Student: Which surface does this nanobody cover on its target, a dinitrogenase iron-molybdenum cofactor biosynthesis domain-containing protein from Bacillota?
Target: MKIALSIDSNTTSGVISASFSRAPYFMIYDTETKKTDFIDNTKNADQPGAGPRVIAMLKETKIDTAIAESCGENVVMTLNNEGVVFFHAMKISAMEALALFMNNQLHLLSDIHKGHQTPGTYKV
Starting nanobody: QVQLVESGGGLVQAGGSLRLSCAASGSTISDYAMGWYRQAPGKQREVVATSISPDGTLYADSVKGRFTISRDNDKNTVDLQMNNLKPEDTADYYCRAFKPRSDGRLISYWGQGTQVTVSS

Tutor: Mainly a helix running from M95 to N103, plus nearby loops, numbering each chain sequentially. All structures and binding outcomes here are computed, and none comes from an experiment. Each step edits the template, meaning the best design so far.

Student: What does S30→N do in the binder's CDR1?

Tutor: Predicted affinity is lower. Serine and the longer asparagine both only graze target N103, so the contacts offer no explanation.

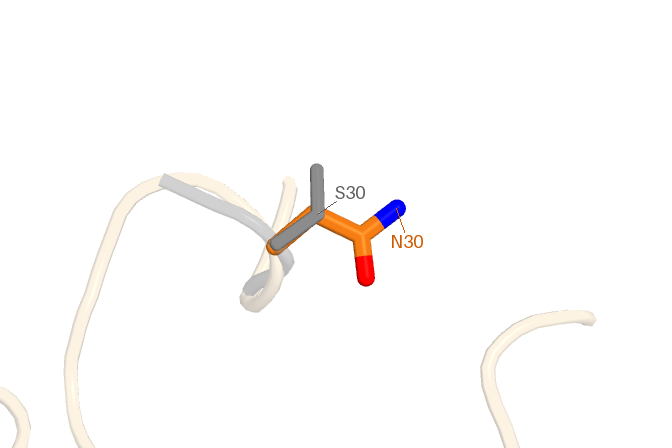
S30→N with no target residue near enough to draw; close-ups show old side chains gray, new ones orange and target residues blue. Here and below, any dashes link polar atoms that lie close in one sampled model; the discussion ignores those that don't recur across predictions.

Student: And D31→N + R101→L, in CDR1 and CDR3?

Tutor: Predicted affinity is higher, and this becomes the template. Both positions keep their backbone hydrogen bonds, to target Q105 and H107 respectively. Each edit removes a charge that had no salt bridge with the target, which may help, but neither can be credited alone.

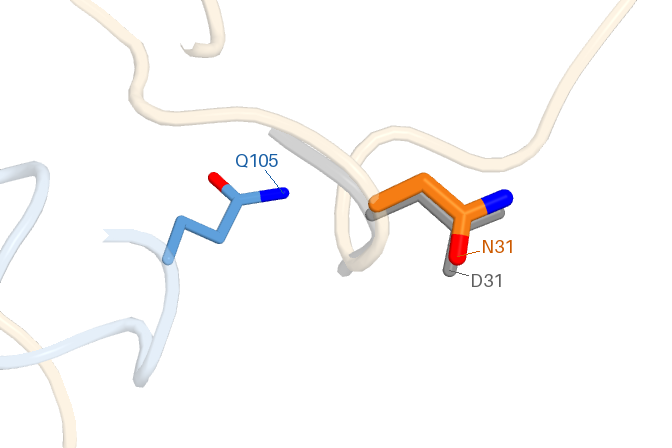
D31→N beside target Q105.

Student: What about S51→P + L106→F, in CDR2 and CDR3?

Tutor: The pair lowers predicted affinity. The larger F106 adds target L100 to its contact with I92, but position 51 loses its faint touch on A99, and binder T50 loses its hydrogen bond to the M95 backbone. Proline may distort that stretch.

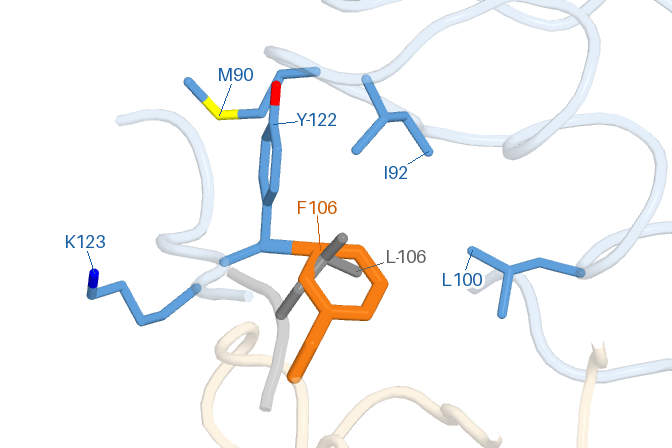
L106→F with target M90, I92 and L100.

Student: How does G104→V fare in CDR3?

Tutor: Predicted affinity is essentially unchanged, so the template stays. Glycine brushes target H88, M90, H107 and I112, valine only M90. Binder L101 loses its bond to H107 while D103 settles against I112, among other exchanges that may cancel.

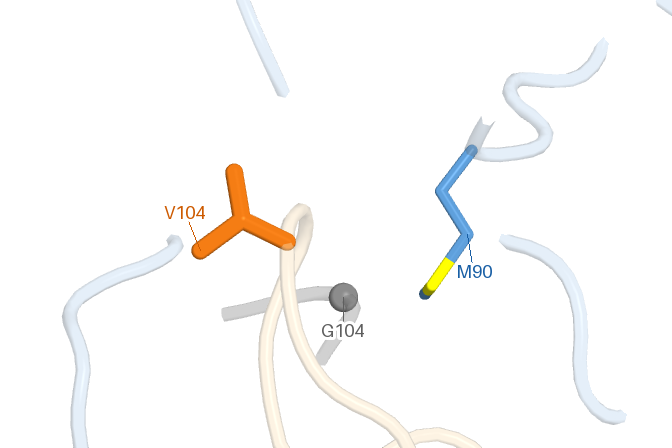
G104→V near target M90, with the old binder overlaid on the new pose.

Student: Take L58→I + S102→P, in CDR2 and CDR3.

Tutor: Predicted affinity is much lower. I58 keeps target M95 and L98 and adds T12 and Y29, but P102 slips away from I112, and binder L106 leaves I92. Proline might constrain CDR3 awkwardly, though either edit could be responsible.

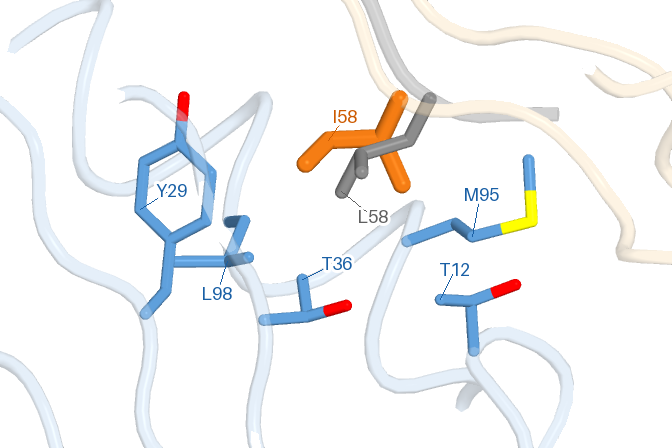
L58→I among target T12, Y29, M95 and L98.

Student: What happens with I52→L + F98→V, again CDR2 and CDR3?

Tutor: They give far lower predicted affinity. L52 adds target Y29 to its contacts with L98, A99 and M102. However, F98's ring lies against target E96 and L100, whereas the small valine hardly reaches the surface. Binder T50 also loses its bond to M95.

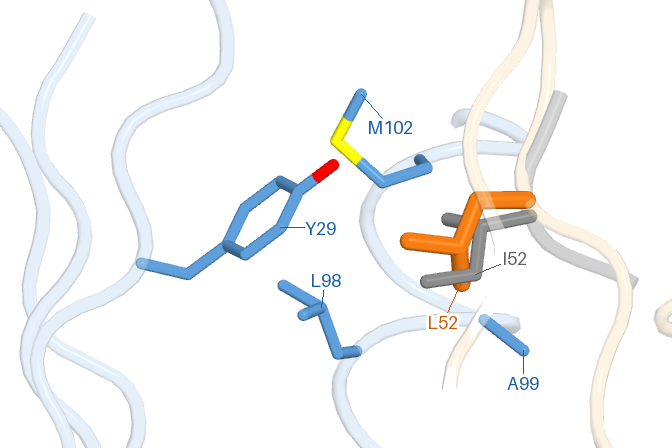
I52→L with target Y29, L98, A99 and M102.

Student: And I52→L by itself?

Tutor: Now predicted affinity is higher, and the edit joins the template. Leucine branches farther from the backbone than isoleucine, which seems to let it reach target Y29 while holding L98, A99 and M102. That points to F98→V as the cause of the previous loss.

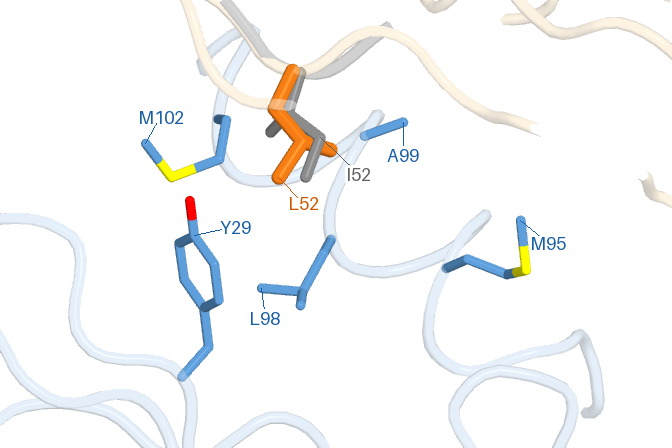
I52→L alone, amid target Y29, M95, L98, A99 and M102.

Student: What comes of L52→F + G56→Q, both in CDR2?

Tutor: Much lower predicted affinity. The bulkier F52 keeps the helix contacts but loses target Y29. Glycine 56 skims Y29 and K34, and glutamine merely skims T31, K34 and M102. Either enlargement might fit poorly.

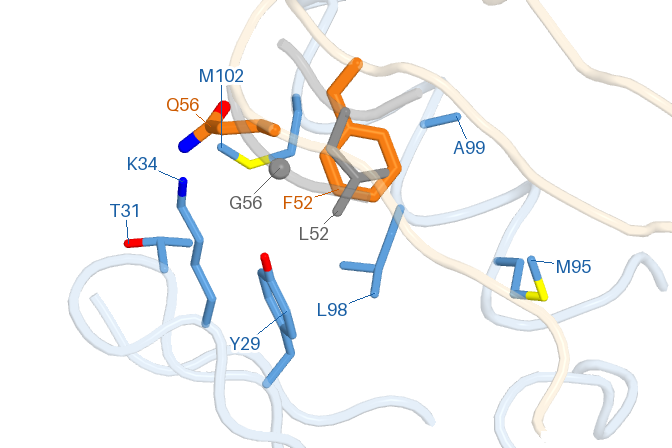
L52→F + G56→Q near target Y29, K34 and M102.

Student: How about R96→Q in CDR3?

Tutor: Predicted affinity ends up far lower. The binder's arginine forms a salt bridge with target E96, which the shorter, neutral glutamine scarcely touches. Losing that charge pairing is the likely cause.

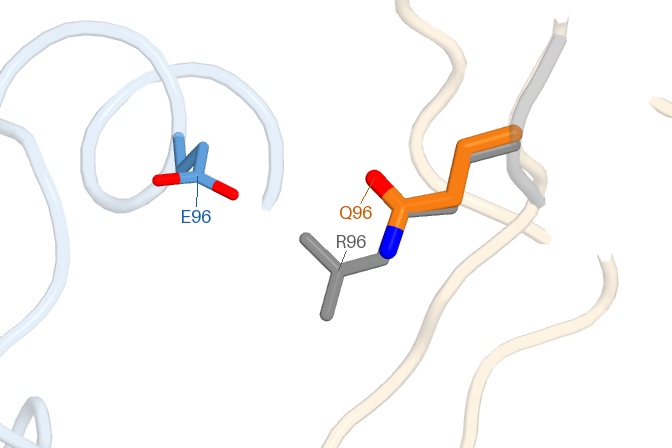
Binder R96→Q opposite target E96.

Student: Consider Y32→I + S102→Q, in CDR1 and CDR3.

Tutor: Together they leave predicted affinity much lower. Position 32 keeps its backbone bond to target N103, and 102 stays marginal, trading I112 for T121. Binder S30 loses its own bond to N103, so tyrosine may support CDR1's shape, but the edits aren't separated.

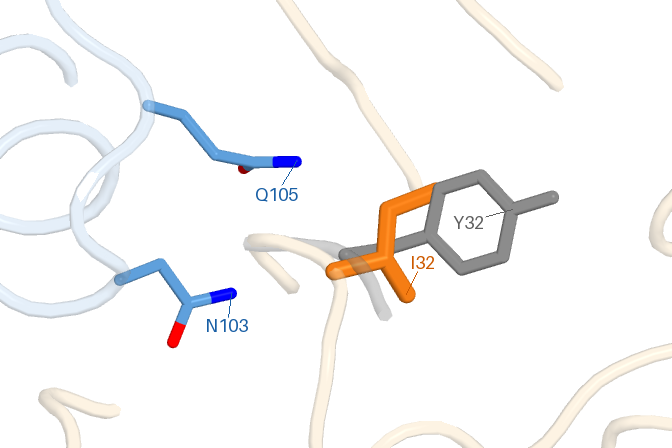
Y32→I beside target N103 and Q105.

Student: What of G56→D + K99→R, in CDR2 and CDR3?

Tutor: Predicted affinity is far lower. Both replace glancing contacts with firmer ones: D56 makes a salt bridge with target K34, and R99 hydrogen-bonds to Q105. Those gains don't explain the result; perhaps losing glycine strains the loop.

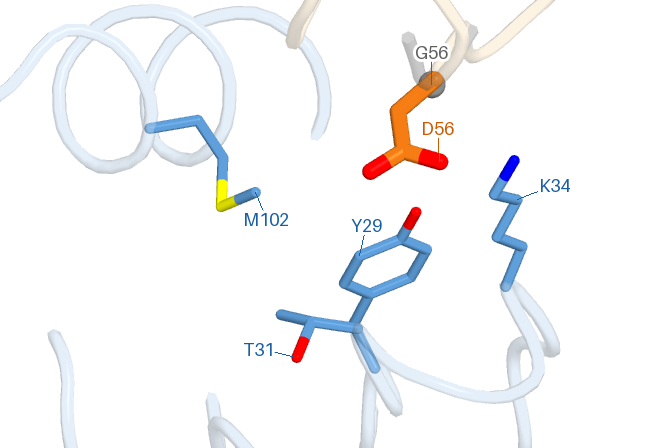
G56→D with target Y29, T31, K34 and M102.

Student: Where does D103→L in CDR3 leave things?

Tutor: Predicted affinity stays about level, and the edit isn't kept. Leucine rests against target I112, which aspartate only grazes. That hydrophobic gain may be offset by binder L101 losing its bond to H107, and V47 and T50 leaving E96.

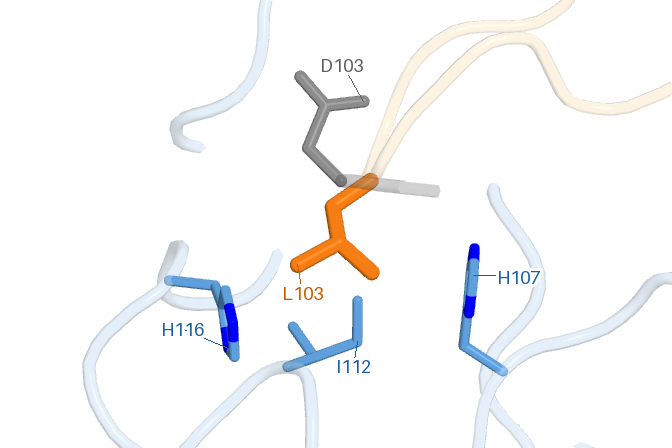
D103→L near target H107, I112 and H116.

Student: And F98→K in CDR3?

Tutor: With lysine, predicted affinity is much lower. Although its charge could complement target E96, it makes only faint contact there and at L100. As with valine, binder T50 loses its bond to M95, suggesting the ring helps seat the nanobody on the helix.

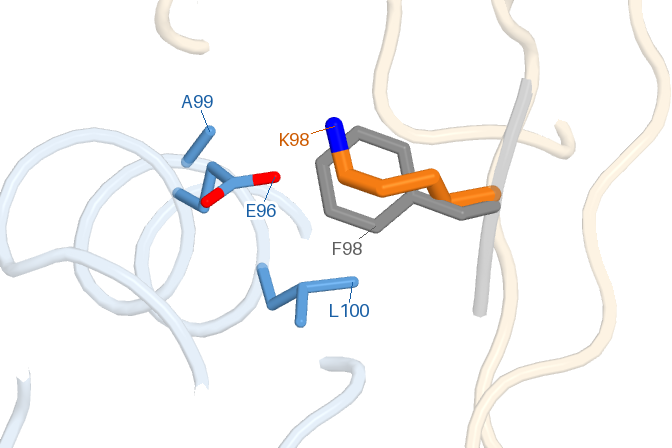
F98→K facing target E96, A99 and L100.

Student: What does G56→V do in CDR2?

Tutor: It makes predicted affinity far lower. Valine loses glycine's light touch on target Y29 and K34, the pose shifts, and CDR1's backbone bonds to N103 and Q105 disappear. This single edit suggests the loop needs glycine's small size or backbone freedom.

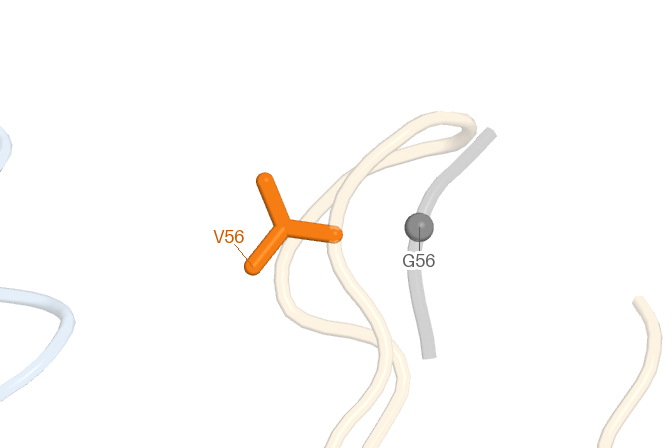
G56→V with the old binder overlaid on the new pose and no target residue near enough to draw.

Student: How does S51→H fare in CDR2?

Tutor: There is no clear change in predicted affinity, so serine stays. Both residues just brush target A99, so the larger ring apparently adds little to the interface.

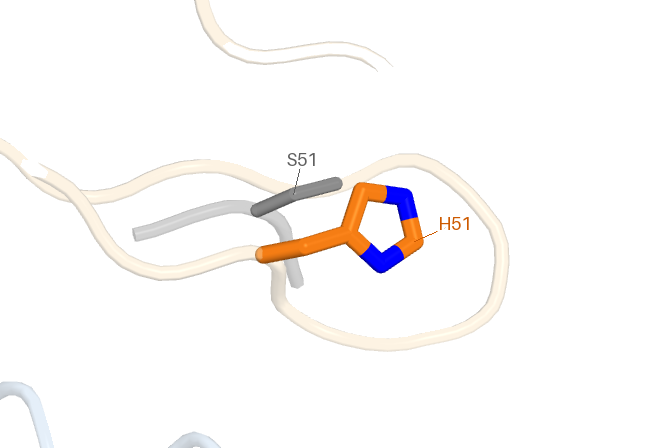
S51→H, with no target residue close enough to show.

Student: What about L52→P + R105→I, in CDR2 and CDR3?

Tutor: Here predicted affinity is lower. Proline keeps target A99 and M102 but gives up Y29 and L98, while position 105 only skims M90 with either residue. The lost packing is a plausible cause, though not isolated.

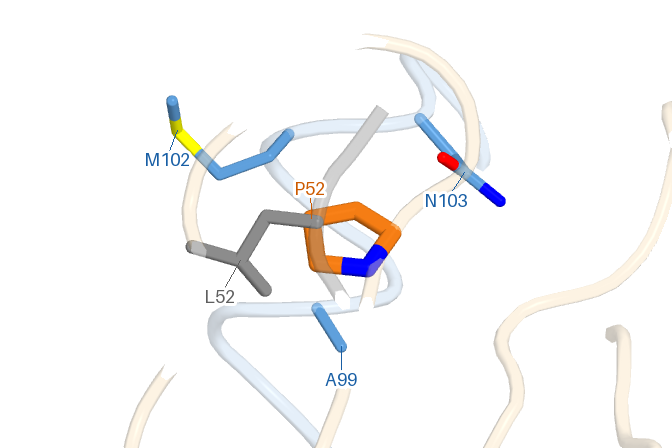
L52→P near target A99, M102 and N103, with the old binder overlaid on the new pose.

Student: And G56→S + F98→Y, in CDR2 and CDR3?

Tutor: Predicted affinity comes out much lower. S56 gains a hydrogen bond to target Y29, and Y98 retains the ring's contacts with E96 and L100, yet binder S30 and T50 lose their bonds to N103 and M95. Replacing glycine is suspect, but tyrosine's hydroxyl could contribute.

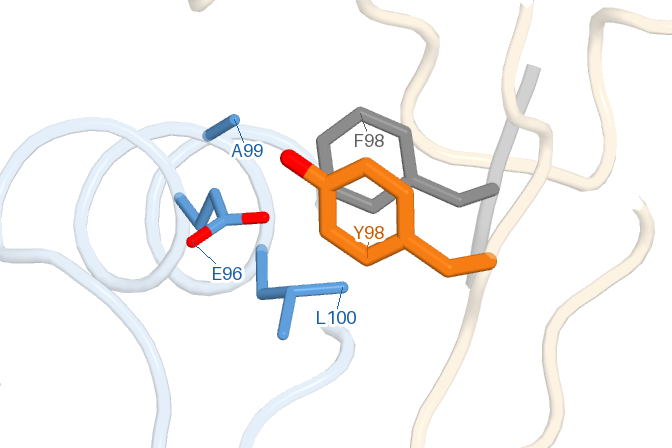
F98→Y against target E96, A99 and L100.

Student: Which design is best overall?

Tutor: The template carrying D31→N + I52→L + R101→L, with a confidently modelled interface and much higher predicted affinity than the start.
Its sequence: QVQLVESGGGLVQAGGSLRLSCAASGSTISNYAMGWYRQAPGKQREVVATSLSPDGTLYADSVKGRFTISRDNDKNTVDLQMNNLKPEDTADYYCRAFKPLSDGRLISYWGQGTQVTVSS

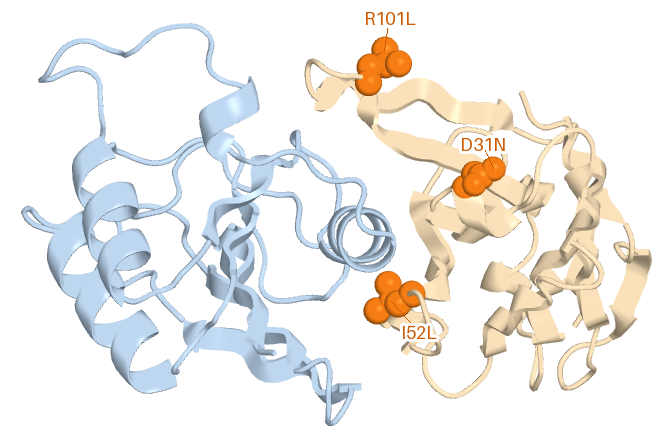
The whole final complex, target pale blue and binder pale orange, with changed side chains as orange spheres.

Student: So what does this target want from a binder?

Tutor: The predictions favor hydrophobic cover for its helix and a positive partner for its E96. On the binder, that means leucine at 52 against target Y29, L98, A99 and M102, phenylalanine at 98 over E96 and L100, and arginine at 96 for the salt bridge. Binder A33, V47 and L58 extend the cover, while Y37 and T50 supply hydrogen bonds. CDR1 and position 101 hold target N103, Q105 and H107 through backbone bonds, with neutral N31 and L101 favored as a pair.

The predictions also favor keeping glycine at 56, since every design replacing it fares far worse, even with new polar bonds. Avoid valine or lysine at 98 and glutamine at 96, and be wary of proline in CDR2 and CDR3, although it appears only in paired edits.